# Reading a nanobody interface with a HEAT repeat protein

The target is a HEAT repeat domain-containing protein from Bacillota, possibly a single domain of it.

Target sequence: MELIQEYLSLVTDVVFPKEFSEKAYFADFSKEHNRKVTRMRKIAAEIEQKYPELKSEFCKMLSHENAGVRIWVAHHVLEVMNCDKSYRKAALKEIRNQARTDKTANGFGEKVWLKEWYKSHPKDRWI

Starting nanobody: QVQLVESGGGLVQPGRSLRLSCAASGYTISNINMAWYRQAPGKQRELVASILGDDTTIYADSVKGRFTISRDNGKNTVYLQMNSLKPEDTAVYYCNVWWGRYWGQGTQVTVSS

Here is the predicted structure of the unmutated complex.
């Protein structure tokens, strides 16, 4: 449970950064952002490898109210963890939905991610 | 810790060329999706170019034919060759891994007479 709370705190900071200064435009924002993202991925990997009893609780964050949180969780579920098929399907559904509805560069990134994912996972087109 | 360090920006006259570099450390960039984004003052960050894990390239319409993205896996570095630069290309350019997951600190490109 401590790992899941840490992940949630980190992803919340990544989705809702506190800073809009010109300093963040050029400087330490990217280092701090990258540190948080690195730790998030390590938490997902640690749950997969050492704490499989936490996987279902981690995957329940796919139902989080905030779309930014859901997309980060969805990618870690698919890329880092071997979750149950129902969670994998839910993660793919989230990514497809944001690729369709998010008209920013982030939504475009999800479309390109899906194109690559389907090349290596062609049967995932049908779920 | 993952670091992405952009270099090669500067002040140039319209019509000239620049080559940006993004050196990655703490992370191996081979076979993963990399991108260049840019943000001008008062505008939203926009995608400029991306290179996919299989080296397929994608470009924004505004830069197609003028910019080229490439990758050198041996140097763990991504490049953006920018030819025929225009004043509207003025922006901070950011290197990015996996659609917003890791960001560089940015390098300023200014195109002005």

Numbering is sequential along each chain, not by an antibody scheme. All structures and binding verdicts here come from computation rather than experiment.

The starting design sits on a mostly helical surface. In its CDR3, W99 lies against target W113, R101 against W72, and Y102 against N34, V37 and T38. In CDR2, L52 and I58 meet target V112, while D54 forms a salt bridge with K119. The framework contributes too, with W103 resting on target H33.

Each design is built on, and compared with, the best design so far. Replacements always belong to the binder.

## Design 1

What happens with W99->S/G100->P in CDR3?

Prediction: The pair is advantageous and is kept. Position 99 trades contact with target W113 for a hydrogen bond to E79. Proline reaches target R41, where glycine only brushed W72, and may stiffen the loop. Binder W98 also gains contacts with target G109 and E110. Neither replacement can take the credit alone.

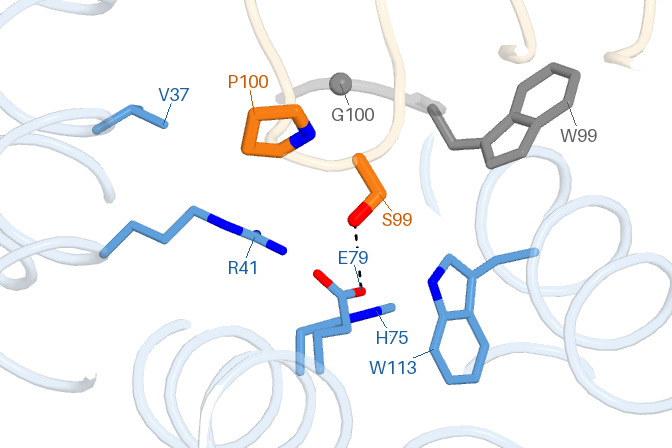
W99->S/G100->P near target R41, E79 and W113, with the old binder overlaid on the new pose, old side chains gray, new ones orange and target residues blue. Dashes in these pictures mark polar contacts in a single prediction; the text counts only contacts that most of the models share.

## Design 2

How does L52->W/Y102->T, spanning CDR2 and CDR3, fare?

Prediction: Binding is far weaker, and no reliable pose emerges. L52 only grazed target V112 and E116, whereas Y102 lay against N34 and V37 and hydrogen-bonded to T38. Threonine may be too short for that role, or tryptophan too bulky at 52.

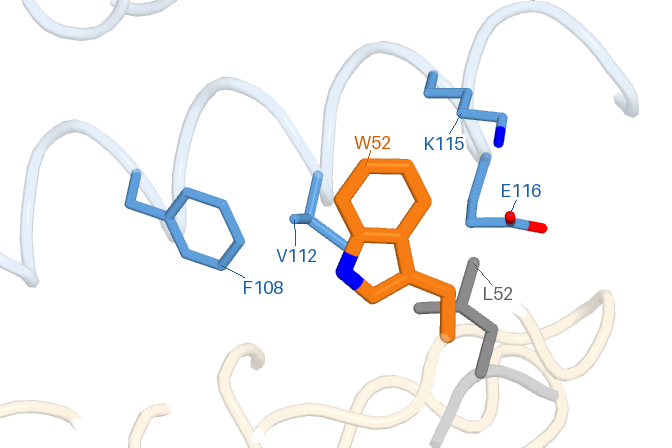
L52->W beside target F108, V112, K115 and E116.

## Design 3

What does R101->L do in CDR3?

Prediction: It is damaging. Leucine keeps the backbone hydrogen bond to target H33 and the contact with W72, but cannot form arginine's salt bridge with E110. A hydrophobic group may be a poor neighbour for that acid.

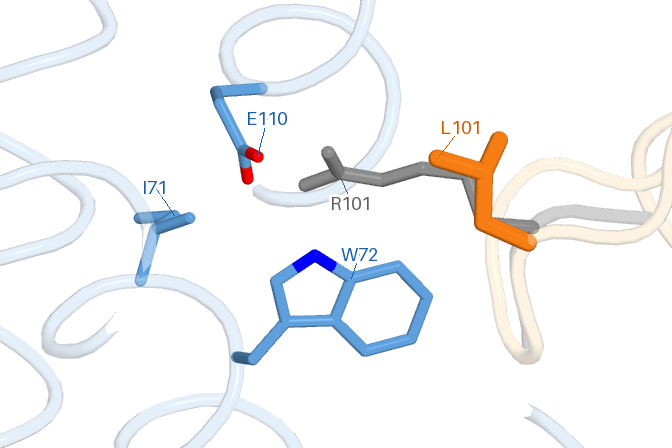
R101->L beside target I71, W72 and E110.

## Design 4

What follows from I58->M/Y102->Q, in CDR2 and CDR3?

Prediction: The pair is tolerated, with no clear gain, and is not kept. Methionine retains target F108 and adds V112. Glutamine loses target V37 but preserves the N34 contact and the hydrogen bond to T38, so a long polar side chain can apparently do part of tyrosine's job.

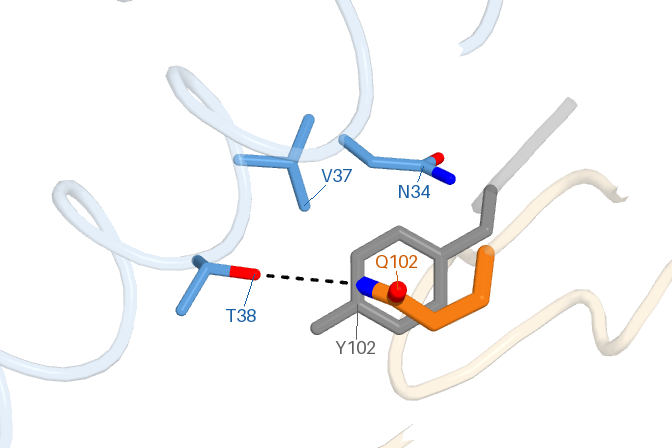
Y102->Q beside target N34, V37 and T38.

## Design 5

How does CDR3 respond to W98->T/Y102->N?

Prediction: The combination is severely damaging, leaving the pose uncertain. It removes the ring that spanned target N106, G109, E110 and W113, along with the ring beside N34, V37 and T38. Shortening both side chains may leave the loop too little grip.

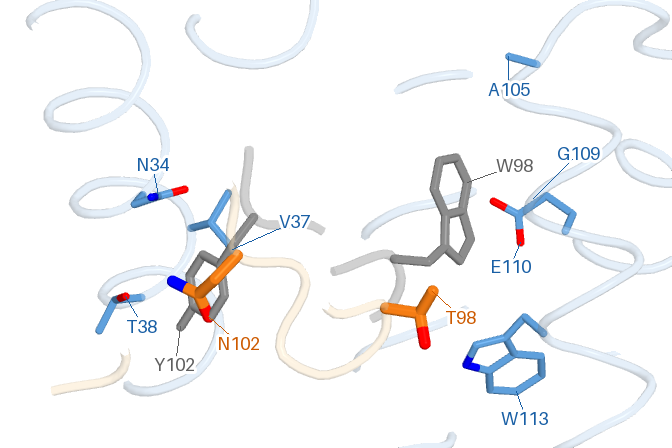
W98->T/Y102->N with target N34, V37, T38, G109, E110 and W113.

## Design 6

What about N33->T/R101->G, in CDR1 and CDR3?

Prediction: Binding is stronger, and both replacements carry forward. Binder position 33 still only skims target V112 and E116. Glycine gives up target W72 and the E110 salt bridge but keeps the backbone bond to H33. Binder W98 now hydrogen-bonds to E110, which may compensate, though the contacts do not fully explain the gain.

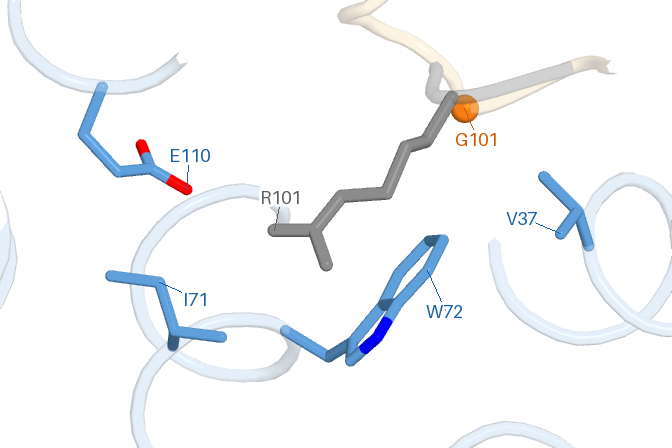
R101->G near target V37, I71, W72 and E110.

## Design 7

Where does P100->G/G101->N in CDR3 lead?

Prediction: It leads to weaker binding. Asparagine adds contact with target W72, but position 100 loses its hold on R41. The hydrogen bonds from binder S99 to target E79 and from binder W98 to target E110 also vanish, which suggests a looser loop.

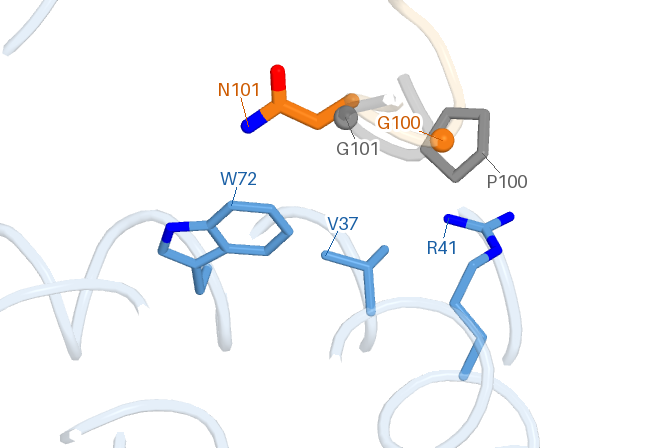
P100->G/G101->N beside target V37, R41 and W72.

## Design 8

What is the effect of S50->G in CDR2?

Prediction: This replacement is damaging. Serine touched target V112 only lightly, and glycine makes no lasting contact. Binder W98 also loses its hydrogen bond to target E110, so serine may help indirectly by supporting nearby residues.

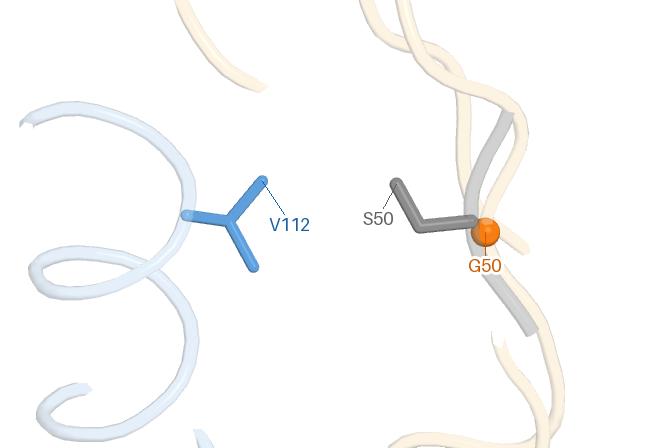
S50->G beside target V112.

## Design 9

How does T33->R/L52->R/Y102->S, touching each CDR, turn out?

Prediction: Binding is much weaker, with no trustworthy pose. Binder T33 and L52 sat by target V112 and E116. Arginines might pair with E116, but could also crowd each other and repel target K115. Serine meanwhile removes the ring beside target N34 and V37, so the cause cannot be singled out.

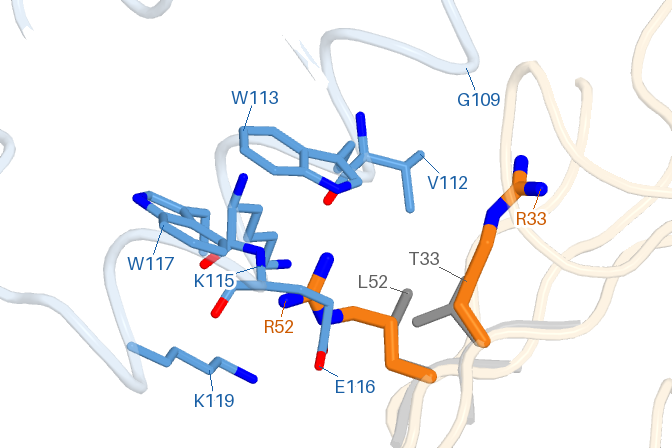
T33->R/L52->R, overlaid on the earlier design's pose, near target V112, K115, E116 and K119.

## Design 10

What does L52->M do in CDR2?

Prediction: It is tolerated, changing little, and leucine stays. Both side chains lie against target V112, K115 and E116. Their similar size and hydrophobic character probably explain the tie.

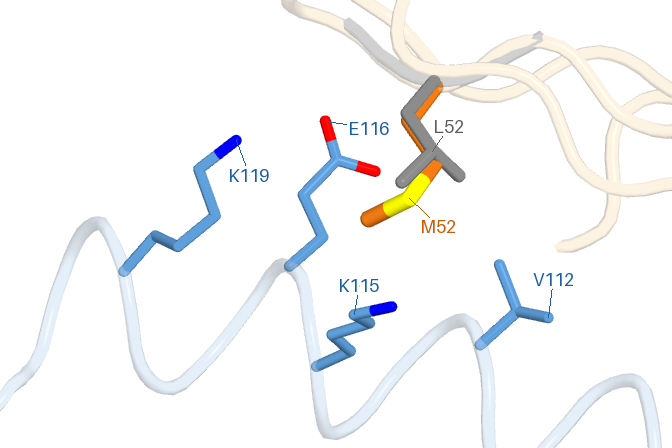
L52->M beside target V112, K115, E116 and K119.

## Design 11

What comes of W98->A/P100->E in CDR3?

Prediction: The pair is damaging. Glutamate keeps proline's contact with target R41 and adds a salt bridge. However, alanine loses tryptophan's contacts with target N106, G109, E110 and W113, and binder S99 lets go of target E79. The new charge pair apparently cannot offset those losses.

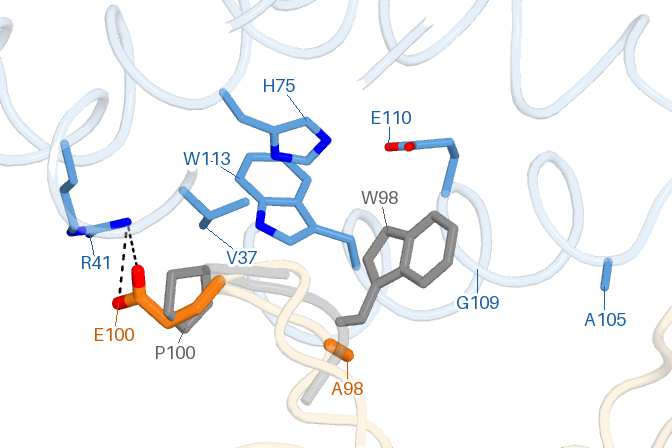
W98->A/P100->E with target R41, G109, E110 and W113.

## Design 12

How does L52->M/S99->P, in CDR2 and CDR3, compare?

Prediction: Binding is about the same, and neither replacement is kept. Methionine holds target K115 and E116 but loses V112. Proline exchanges serine's hydrogen bond to target E79 for close contact with E79 and W113, suggesting that a snug fit can substitute for that bond.

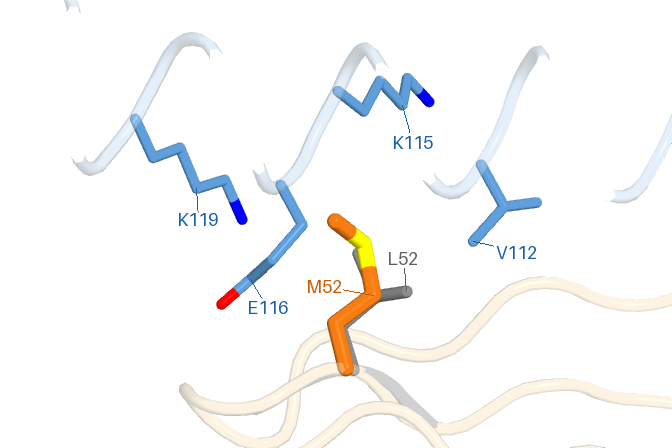
L52->M near target V112, K115, E116 and K119.

## Design 13

What happens with W98->V in CDR3?

Prediction: Valine is advantageous and is kept. It retains only target W113, giving up N106 and the hydrogen bonds to G109 and E110. Elsewhere, binder R45 gains target A105, S50 settles against V112, and L52 shifts from K115 and E116 to K119. Binder D54 also moves away from the like-charged target E116. A compact hydrophobic side chain may let the whole binder seat better.

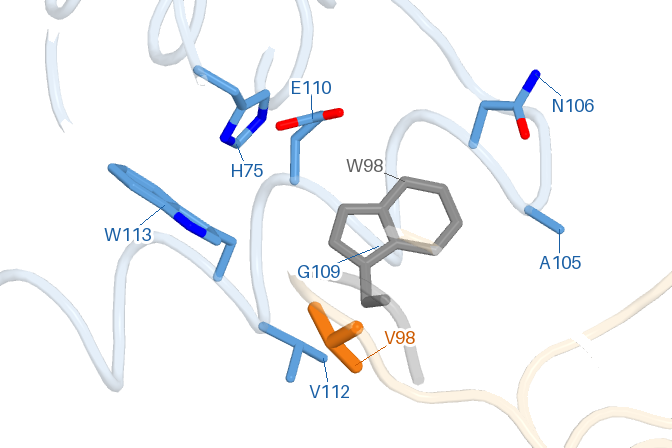
W98->V with target N106, G109, E110, V112 and W113.

## Design 14

What results from T33->I/P100->G, in CDR1 and CDR3?

Prediction: Weaker binding results. Isoleucine makes fuller contact with target V112 and E116 than threonine did, but glycine merely brushes R41. As in design 7, the bond from binder S99 to target E79 disappears, again pointing to unhelpful flexibility at 100.

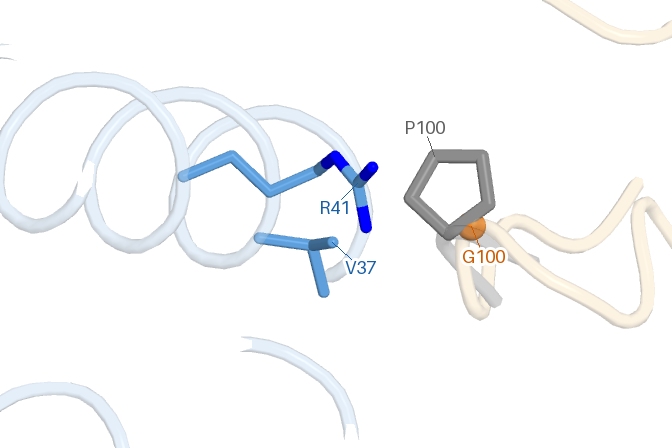
P100->G beside target V37 and R41.

## Design 15

How does T56->V/Y102->G, in CDR2 and CDR3, perform?

Prediction: It is heavily damaging, and the binder cannot be placed reliably. Valine lacks the hydroxyl for threonine's hydrogen bond to target K119, while glycine removes the side chain serving N34, V37 and T38. Both ends of the interface probably suffer.

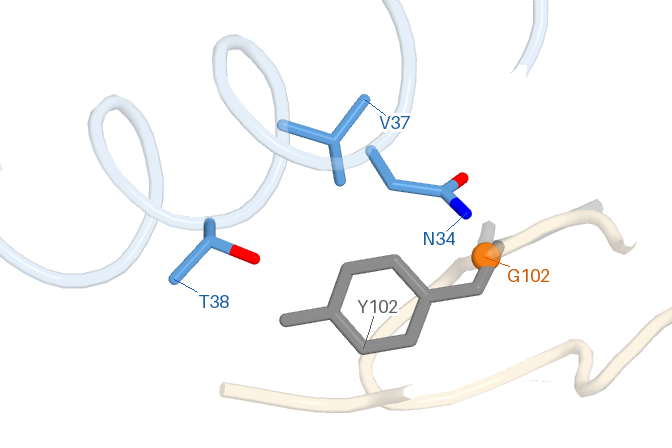
Y102->G beside target N34, V37 and T38.

## Design 16

What does CDR3 make of V98->I/P100->M?

Prediction: The pair is tolerated, essentially a tie, and is not adopted. Isoleucine keeps target W113 and adds V112. Methionine maintains contact with target R41, although binder S99 loses its bond to E79. Position 100 therefore seems not to require proline.

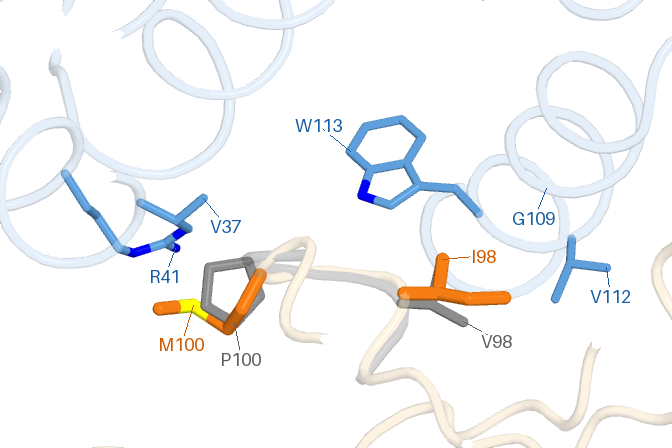
V98->I/P100->M with target R41, V112 and W113.

## Design 17

And L52->I/Y102->H, in CDR2 and CDR3?

Prediction: Binding is far weaker. Yet histidine reproduces tyrosine's contacts with target N34, V37 and T38, and isoleucine adds K115 and E116 to K119. Binder R45 does lose target A105, but the contacts do not explain so large a drop.

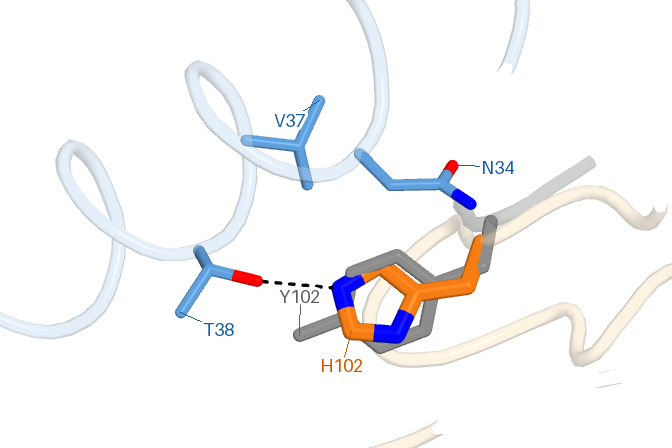
Y102->H beside target N34, V37 and T38.

## Design 18

What is the outcome of L52->M/S99->D, in CDR2 and CDR3?

Prediction: The combination is damaging. Methionine moves from target K119 to K115 and E116, and binder T56 loses its bond to K119. Aspartate hydrogen-bonds to target W113 but puts a negative charge near E79, serine's former partner. Since methionine was tolerated earlier, repulsion is the likelier cause.

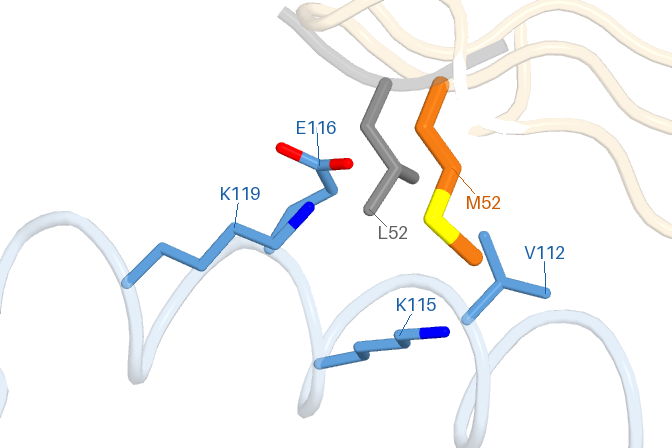
L52->M with target V112, K115, E116 and K119.

## Design 19

How does T57->I/I58->E/G101->R, across CDR2 and CDR3, fare?

Prediction: Binding is stronger, and the replacements are kept. Position 57 has no consistent target contact before or after. Glutamate keeps isoleucine's contact with target K115 and adds a salt bridge. Arginine retains the backbone bond to target H33, regains W72 and the E110 salt bridge, and hydrogen-bonds to N106. Matching charges plausibly helps, though no replacement is isolated.

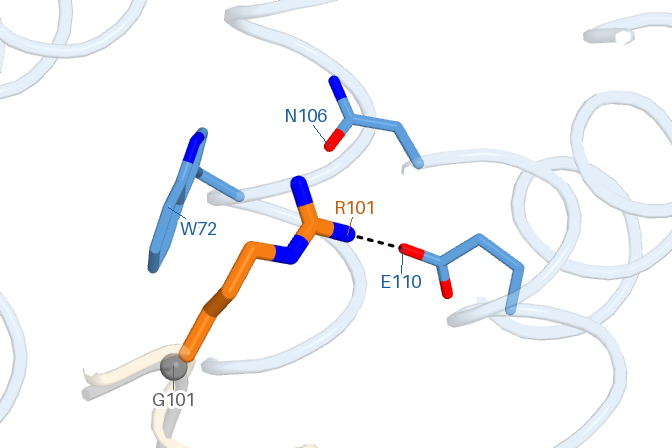
G101->R beside target W72, N106 and E110.

## The resulting nanobody

Design 19 is the best overall, with a confidently modelled interface and far stronger predicted binding than the start. It carries N33->T/T57->I/I58->E/W98->V/W99->S/G100->P, with the original R101 restored.

Final sequence: QVQLVESGGGLVQPGRSLRLSCAASGYTISNITMAWYRQAPGKQRELVASILGDDTIEYADSVKGRFTISRDNGKNTVYLQMNSLKPEDTAVYYCNVVSPRYWGQGTQVTVSS

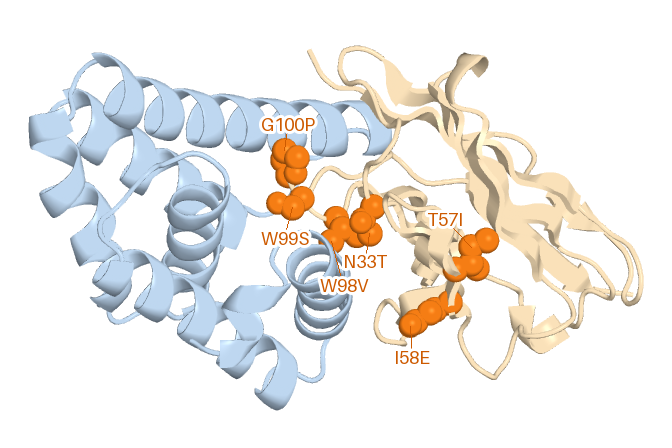
The whole final complex, with the target pale blue, the binder pale orange and side chains that differ from the start as orange spheres.

## What this target wants

The predictions favor an interface centred on CDR3. Binder position 98 suits valine or isoleucine against target V112 and W113. Position 99 suits serine, which bonds to target E79, or proline. Position 100 benefits from a side chain that meets target R41, such as proline or methionine. At 101, arginine complements target E110, though glycine also serves in an earlier design.

Tyrosine is the safest choice at binder 102, facing target N34, V37 and T38. Only the design with glutamine there holds level, although every replacement at 102 comes with other changes. Next door, framework W103 stays against target H33.

In CDR2, the predictions favor serine at 50, leucine or methionine at 52, and acidic or polar partners for the target's lysines: E58 for K115, and D54 and T56 for K119. They argue against glycine at 50 or 100, leucine at 101, short side chains at 102 and, more tentatively, alanine at 98 or an acid at 99.